The target is a pyridoxamine 5'-phosphate oxidase N-terminal domain-containing protein from Desulfobacterales.

Target sequence: MFLISHQLKDFISQIKPAMVATADKTGRPNVSPKGSLRVLDEHHLLFADLRSPITTNNLKENPYLSMIGFDPATRTGWRIWGKAVEITDSGGLYDRLRDEYAAKGKVNYAIKVLVEKGMIF

Starting antibody Fv, numbered sequentially along each chain (H: heavy, L: light; target residues carry no prefix): VH: QVQLVQSGAEVKKPGSSVKVSCKASGGTLSDNPVSWVRQAPGQGLEWMGWIYLFYGRTNYAQKFQGRVIITADESSNTAYMELNSLKSEDTAVYYCAKLRLIPLGSDPLAGTYVFDIWGQGTMVTVSS VL: DIVLTQTPLSLPVSLGDQASISCRSSQSLEYSDGENLLHWYLQKPGQSPKLLIYKASNRASGVPDRFSGSGSGTDFTLKISRVEAEDLGVYFCSQPGVLLRYTFGAGTKLELK

Here is the predicted structure of the unmutated complex.
Amino acid sequence: MFLISHQLKDFISQIKPAMVATADKTGRPNVSPKGSLRVLDEHHLLFADLRSPITTNNLKENPYLSMIGFDPATRTGWRIWGKAVEITDSGGLYDRLRDEYAAKGKVNYAIKVLVEKGMIF
Amino acid sequence: QVQLVQSGAEVKKPGSSVKVSCKASGGTLSDNPVSWVRQAPGQGLEWMGWIYLFYGRTNYAQKFQGRVIITADESSNTAYMELNSLKSEDTAVYYCAKLRLIPLGSDPLAGTYVFDIWGQGTMVTVSS
Amino acid sequence: DIVLTQTPLSLPVSLGDQASISCRSSQSLEYSDGENLLHWYLQKPGQSPKLLIYKASNRASGVPDRFSGSGSGTDFTLKISRVEAEDLGVYFCSQPGVLLRYTFGAGTKLELK
Repeated sequence: MFLISHQLKDFISQIKPAMVATADKTGRPNVSPKGSLRVLDEHHLLFADLRSPITTNNLKENPYLSMIGFDPATRTGWRIWGKAVEITDSGGLYDRLRDEYAAKGKVNYAIKVLVEKGMIF
Repeated sequence: QVQLVQSGAEVKKPGSSVKVSCKASGGTLSDNPVSWVRQAPGQGLEWMGWIYLFYGRTNYAQKFQGRVIITADESSNTAYMELNSLKSEDTAVYYCAKLRLIPLGSDPLAGTYVFDIWGQGTMVTVSS
Repeated sequence: DIVLTQTPLSLPVSLGDQASISCRSSQSLEYSDGENLLHWYLQKPGQSPKLLIYKASNRASGVPDRFSGSGSGTDFTLKISRVEAEDLGVYFCSQPGVLLRYTFGAGTKLELK
């Protein structure tokens, strides 16, 4: 099981937004920015779906995703590959995201990601 | 060839501020980050922050956040570091340095920066 | 933040000796494609620091081949095959950190016995 290092956590936390790539079952791709991404624990990331129905719909039928964050000034970034292991509209993780984003809009889903591989560059 | 020339030595009282200048010749400051690094007498190097004028961005070490202001003036090709609320432990030589990008292997956009060209240093002494 | 620990802090030598300086990082400095972003600087007495080795093992322009860097991940070494008088000074390892938030090792002073 891949372990998110302290350095990778720092890169993910400080280099935003994350560009999240998903695909439907036929392989049709989608990419969208996610400002809500955070490291949940040493194996998982968490993000909110506020206005990304294609991302969430893709993950419901094809759980695999990848993400990149890049800072053009410093020429550094991070990448991860993983899969959505929870897509929920209720429960503790969802409730926390809903409360955090209440002023910005309706949170449709909380999406928990198991990281399978990651790197910094 | 780029050269960085810093302002002269300063003696300051505790509680005051200092503003050190770093003027480039033979090239521009705006095309790479300019970093400030200090060295207390007999001690090692301590990174303070950088400015990247092309991107309009600064970044400061947590230790100096709230006390340091790094600016640059493109028309005079000069960077500045201002350190406020001086204490005796701020006695040090202050260096500016222009960074240089070294590309990473196969990724044409990714890189690392090294401290390439350094100013001569400015001694700032803080004493009552 | 990443901590760089240099050993020894002082290295007394005779001219012509082989010298070896260690830098250990609290976290891996390996980036994509196996690149290790650990740099070495030399500060001669009374001078500003100067780049010596970049990306663990690459000599900067004008650096003699008696200097070599090696290592990966968390453990790095700088070697001088035959110390000359111009090599005396303080050696610092450094890493760029997230968003260029640099850290330096405490330094290793190479000095005559």

All structures here, and the effect of each sequence change, are computed predictions rather than measurements.

The first step is H:L104F, in CDR-H3, where the leucine rests against the target's C-terminal F121. Set against the starting design, the variant is predicted to bind better, and it becomes the current lead. The phenylalanine has the same partner, so the gain probably comes from a broader, aromatic surface against that ring.

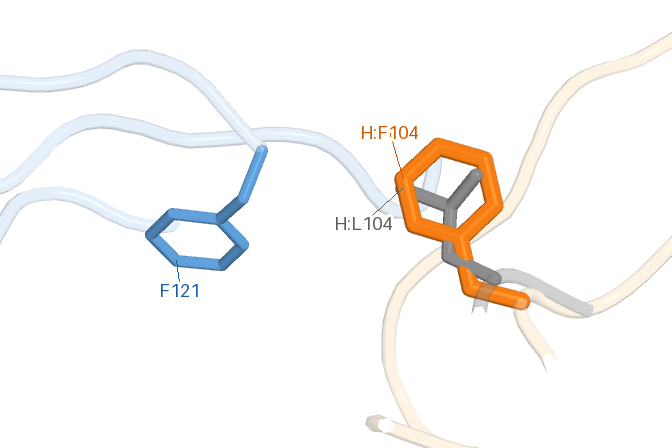
H:L104F beside target F121, with the old side chain in gray, the new one in orange and the target in blue. The close-ups each come from a single predicted structure, whose polar contacts are dashed; the text follows the consensus of the predictions, so the two can differ.

Next is L:S32A in CDR-L1. The serine makes a backbone-to-backbone hydrogen bond with I120 and lies against F121. Predicted affinity improves over the current lead, and the substitution is carried forward. Alanine keeps both contacts. The bond needs no hydroxyl, and a small nonpolar group may simply suit these hydrophobic neighbors better.

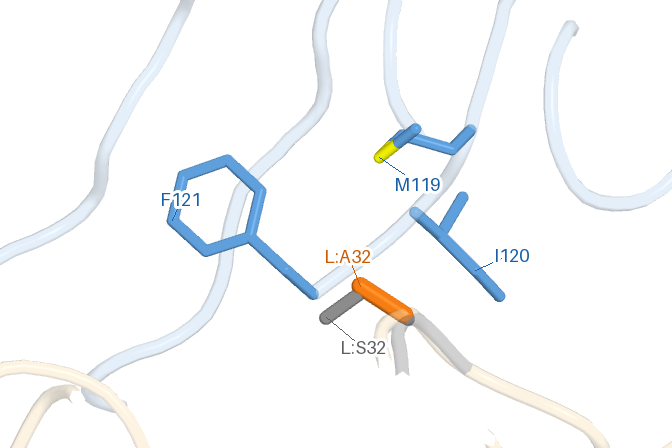
L:S32A with target M119, I120 and F121.

H:Y113F removes a CDR-H3 hydroxyl that hydrogen-bonds to the A73 backbone, from a ring that leans on T74 and R75. My read of the prediction is probably no real difference, so the tyrosine stays. Phenylalanine loses the bond but keeps the packing, which suggests that the ring does most of the work.

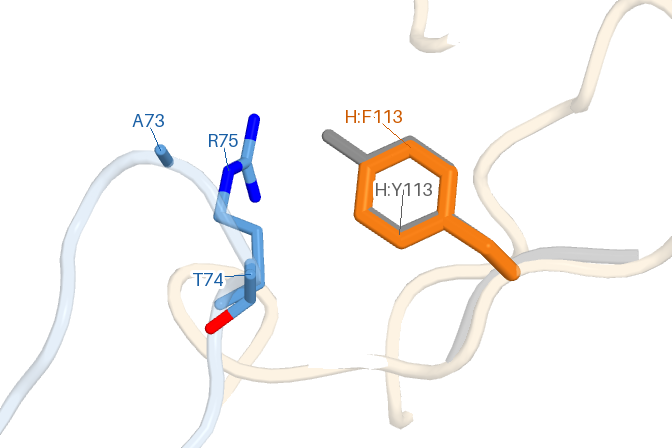
H:Y113F with target A73, T74 and R75.

H:L109A shortens a CDR-H3 residue that bonds to R75 through its backbone. The model flags this as possibly neutral for affinity, and the lead is unchanged. The bond survives, as one would expect of a main-chain contact. H:Y113 comes away from R75 and L:S28 loses its backbone bond to Q7, at no evident cost.

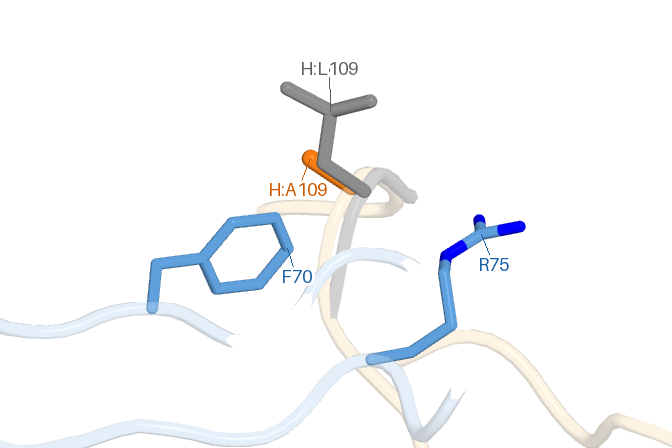
H:L109A with target F70 and R75.

In CDR-H2, H:Y55Q replaces a tyrosine that covers P72 and A73. With it in place, predicted binding is weaker than for the current lead. Glutamine reaches only A73, and although H:R57 now touches A73 too, P72 is no longer covered. Aromatic rings stack well on proline, and a flexible amide is probably a poor stand-in.

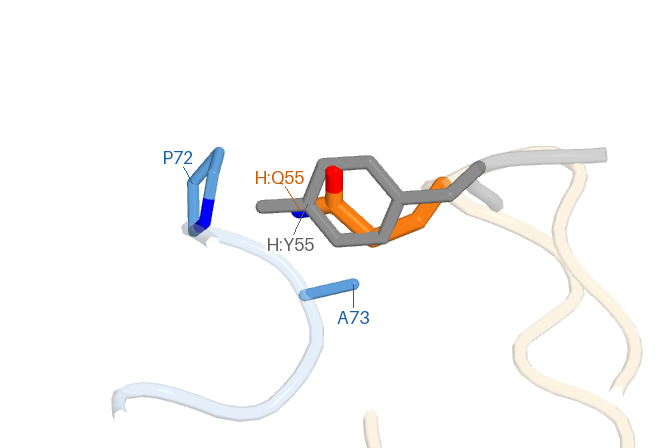
H:Y55Q with target P72 and A73.

L:A32L enlarges the alanine that bonds to the I120 backbone and touches F121. Compared with the current lead, its computed binding is inferior. Leucine keeps both contacts and adds M119, so the contacts alone don't explain the loss. I suspect that a bulky side chain fits awkwardly where the two backbones come so close.

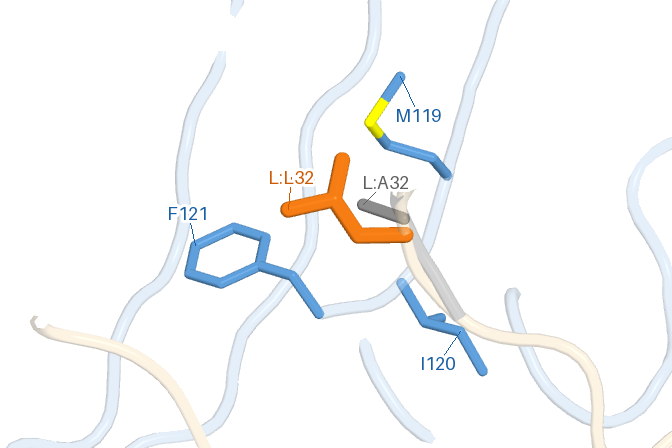
L:A32L with target M119, I120 and F121.

H:L109E puts a charge on the residue whose backbone bonds to R75. Predicted affinity is retained, with no gain to carry forward. The bond persists and L:A32 picks up M119, but the glutamate forms no salt bridge with the arginine. As with alanine, the side chain seems to matter little.

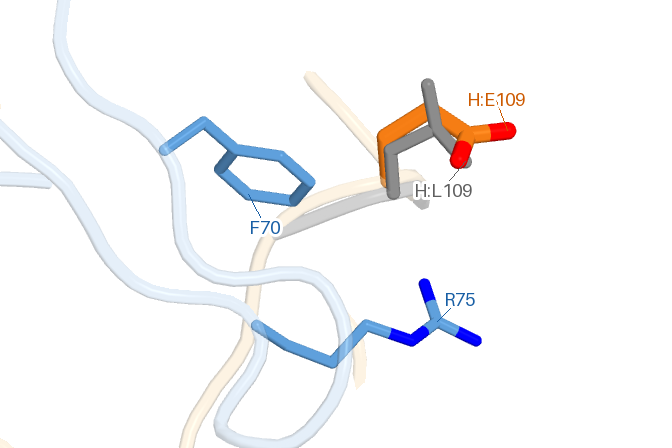
H:L109E with target F70 and R75.

H:L101W swaps a CDR-H3 leucine lying against R75 for tryptophan. I read the model as showing a probable loss in affinity. The indole still meets R75, and L:V98 gains I15, but H:P108 and H:L109 lose their backbone bonds to R75 and H:F104 leaves F121. The extra bulk seems to push the rest of the loop out of position.

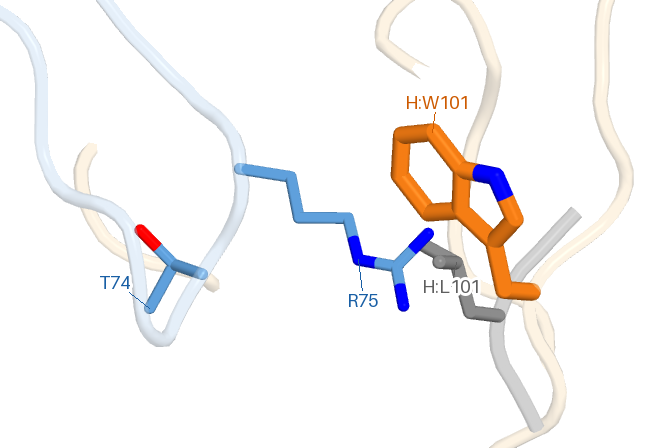
H:L101W with target T74 and R75.

The next step pairs L:S28D with L:Y31E in CDR-L1. The serine's backbone bonds to Q7, while the tyrosine packs against F11, I120 and F121. The prediction flags a large loss of affinity. The aspartate only grazes Q7, the glutamate holds just I120, and L:A32 trades F121 for M119. A carboxylate on that hydrophobic patch is a likely culprit, though this step cannot separate the two substitutions.

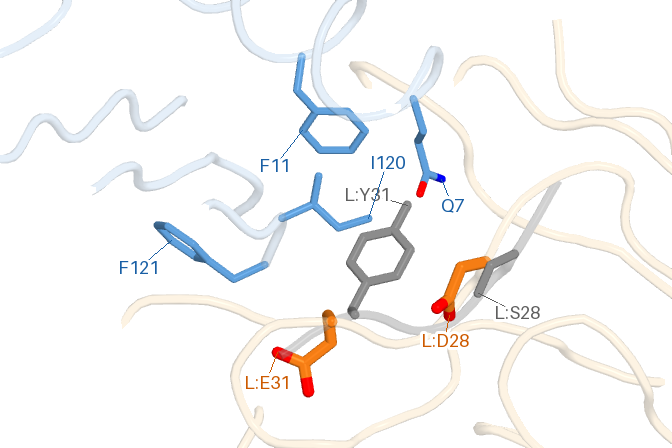
L:Y31E and L:S28D with target Q7, F11, I120 and F121.

L:Q27K comes together with L:L100F. The CDR-L1 glutamine touches H6 and bonds to the Q7 backbone, and the CDR-L3 leucine sits on T74. With both in place, modelled binding is far weaker than for the current lead. Lysine keeps H6 and exchanges the Q7 bond for a salt bridge with D10, while phenylalanine stays on T74. An exposed salt bridge may be poor compensation, or the ring may crowd its site; either substitution could be responsible.

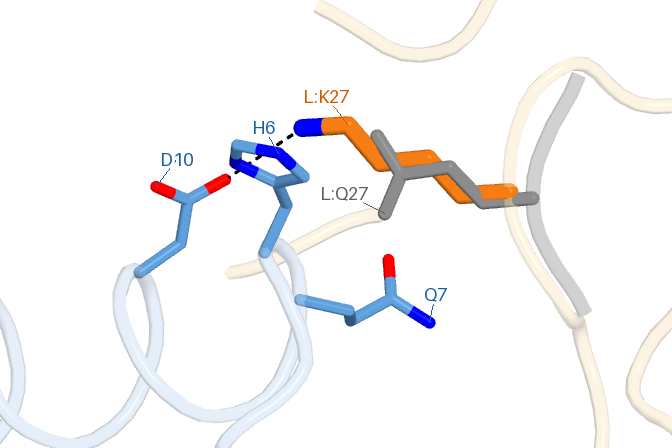
L:Q27K with target H6, Q7 and D10.

H:L109F and L:Y31L alter both the residue bonded to R75 and the tyrosine spanning F11, I120 and F121. Against the current lead, the pair is predicted to be far inferior. H:F109 keeps its bond and adds F70. L:L31, however, no longer reaches F11, L:S28 loses its bond to Q7, and L:A32 gains M119 but loses F121 and its I120 bond. Since H:109 has tolerated other changes, I suspect mainly the missing ring at L:31.

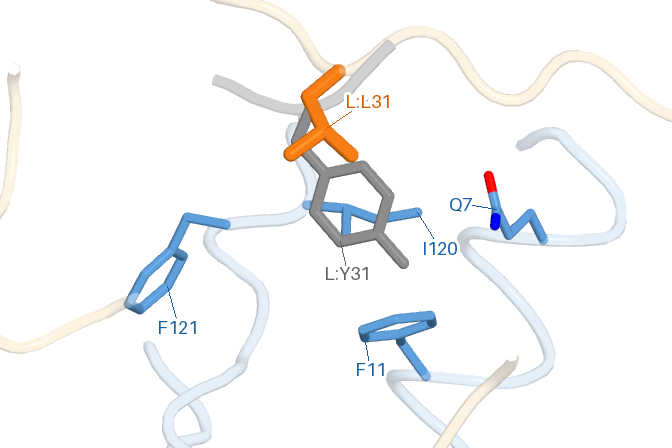
L:Y31L with target Q7, F11, I120 and F121.

H:L109S with L:Y31F revisits the same R75 backbone contact and the same hydrophobic patch. Predicted affinity is diminished, though less severely. Serine keeps the R75 bond and phenylalanine keeps all the tyrosine's packing partners, while the bond from L:S28 to Q7 is lost. Retaining the ring may limit the damage. The remaining loss could reflect the missing hydroxyl or the serine, and the contacts don't settle which.

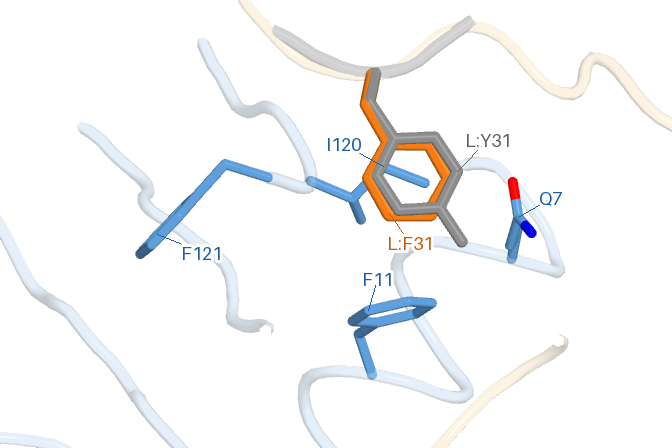
L:Y31F with target Q7, F11, I120 and F121.

H:G111Q adds a side chain to the CDR-H3 glycine whose backbone pairs with that of R75. My reading of the prediction is that affinity probably drops. Glutamine makes a hydrogen bond to R75, but the main-chain pairing goes, along with the bonds from H:P108 and H:L109 and the contact of H:A110 with F121. Glycine probably allows a close approach or a turn that glutamine cannot.

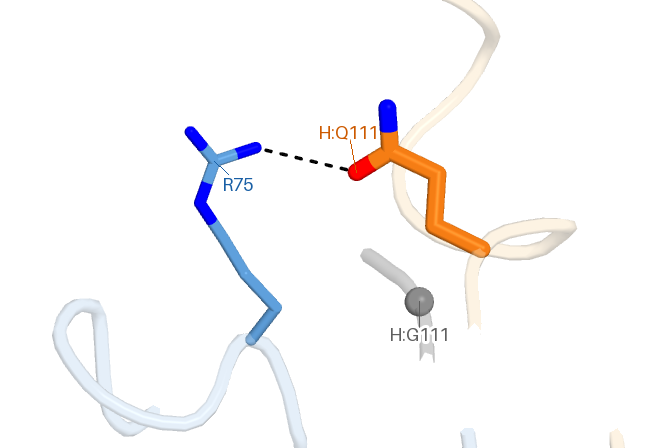
H:G111Q with target R75.

L:L99H replaces a CDR-L3 leucine nestled among Q14, I15 and D71. Here the model flags a possible affinity loss. Histidine still touches Q14 and hydrogen-bonds to its backbone and to D71, but gives up I15, which L:V98 now contacts. The new bonds apparently don't repay the cost of burying a polar ring where leucine fitted.

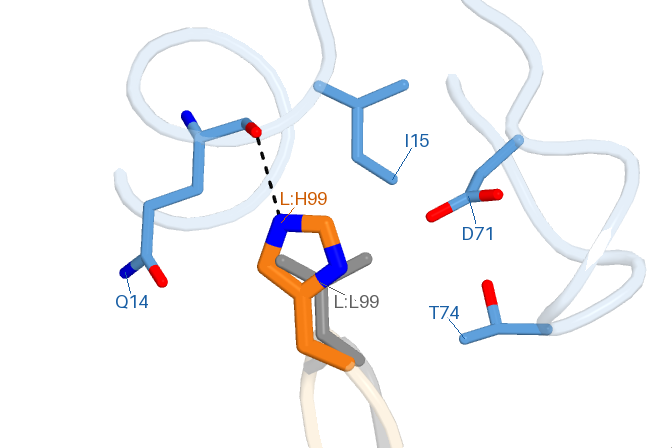
L:L99H with target Q14, I15, D71 and T74.

L:Y31G, on its own, strips away the side chain covering F11, I120 and F121. Without it, predicted binding is far weaker than for the current lead. Glycine merely brushes I120, and both the H:G111 bond to R75 and the L:S28 bond to Q7 disappear. New contacts from L:I2 to Q7 and L:V98 to I15 do not compensate. The tyrosine appears to help seat the whole interface.

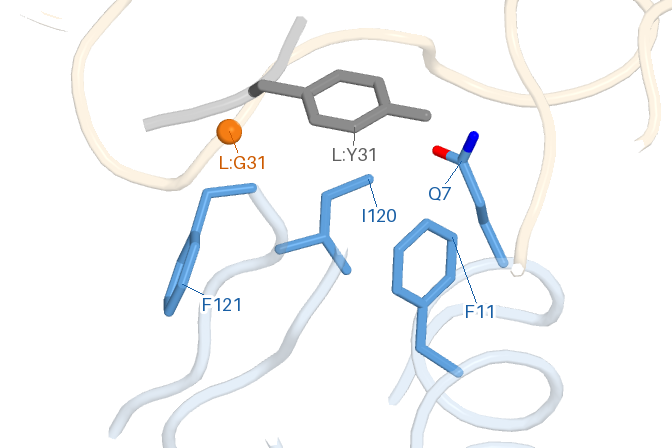
L:Y31G with target Q7, F11, I120 and F121.

L:Y31R offers the same hydrophobic patch a long, positively charged side chain in place of the tyrosine. Its computed binding is far inferior to the current lead's. Arginine retains only F121, and L:S28 again loses its bond to Q7. Size alone is evidently not enough, and the patch seems to need an uncharged aromatic face.

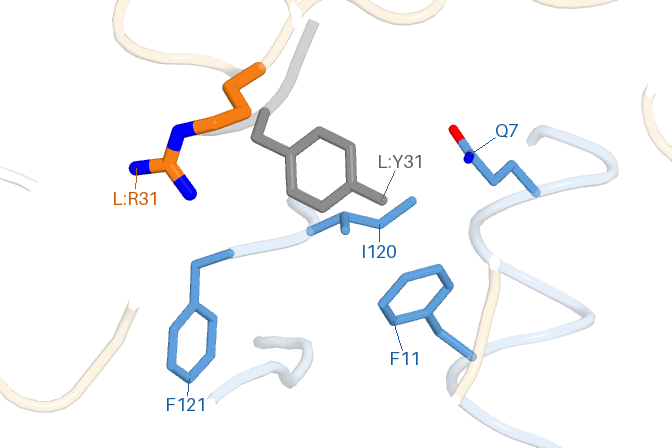
L:Y31R with target Q7, F11, I120 and F121.

H:P108Q is combined with L:G97S. The CDR-H3 proline bonds to R75 through its backbone, and the CDR-L3 glycine has no consistent target contact. Predicted affinity improves over the current lead, and both substitutions are kept. The glutamine only skims R75 and the serine only skims Q7, while L:A32 gains M119 and L:V98 gains I15. Direct contacts don't explain the gain. Both substitutions change backbone flexibility and may let the loops settle better, but neither can be credited alone.

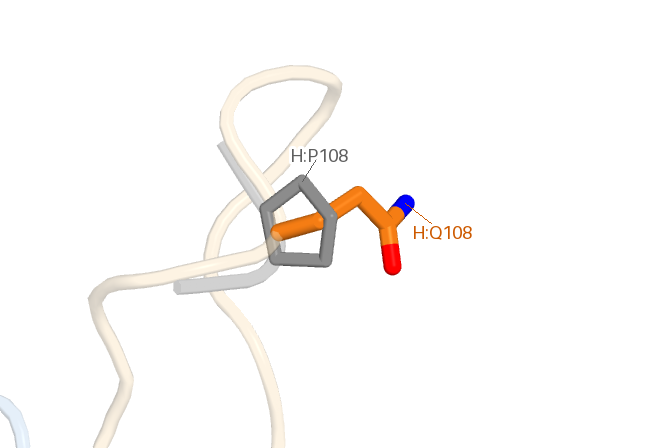
H:P108Q, with no target residue close enough to be drawn.

The best design of the run carries H:L104F, H:P108Q, L:S32A and L:G97S. It is predicted to bind far better than the starting antibody, with a confidently modelled interface.

Final sequence: VH: QVQLVQSGAEVKKPGSSVKVSCKASGGTLSDNPVSWVRQAPGQGLEWMGWIYLFYGRTNYAQKFQGRVIITADESSNTAYMELNSLKSEDTAVYYCAKLRLIPFGSDQLAGTYVFDIWGQGTMVTVSS VL: DIVLTQTPLSLPVSLGDQASISCRSSQSLEYADGENLLHWYLQKPGQSPKLLIYKASNRASGVPDRFSGSGSGTDFTLKISRVEAEDLGVYFCSQPSVLLRYTFGAGTKLELK

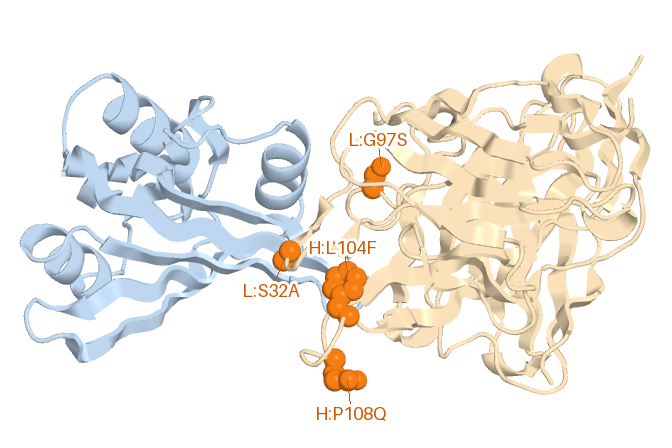
The whole final complex, with the target in pale blue, the binder in pale orange and the side chains that differ from the start as orange spheres.

For this target, the predictions favor aromatic cover of the hydrophobic patch formed by F11, I120 and F121. That means tyrosine at L:31, phenylalanine at H:104, and a small alanine at L:32, whose backbone pairs with I120. Along the stretch from D71 to R75, they favor tyrosine at H:55, a ring at H:113 with or without its hydroxyl, leucine rather than tryptophan at H:101, and glycine at H:111 to preserve the backbone bonds to R75. H:109 tolerates alanine or glutamate. The H:R57 salt bridge to D71 is present at both start and finish, but is untested.

Near Q14 and I15, the predictions prefer leucine to histidine at L:99, and they support glutamine at H:108 and serine at L:97 only as a pair. They argue against putting a charge at L:31 or removing its ring, adding bulk where the backbones meet, and giving up nonpolar packing for extra hydrogen bonds.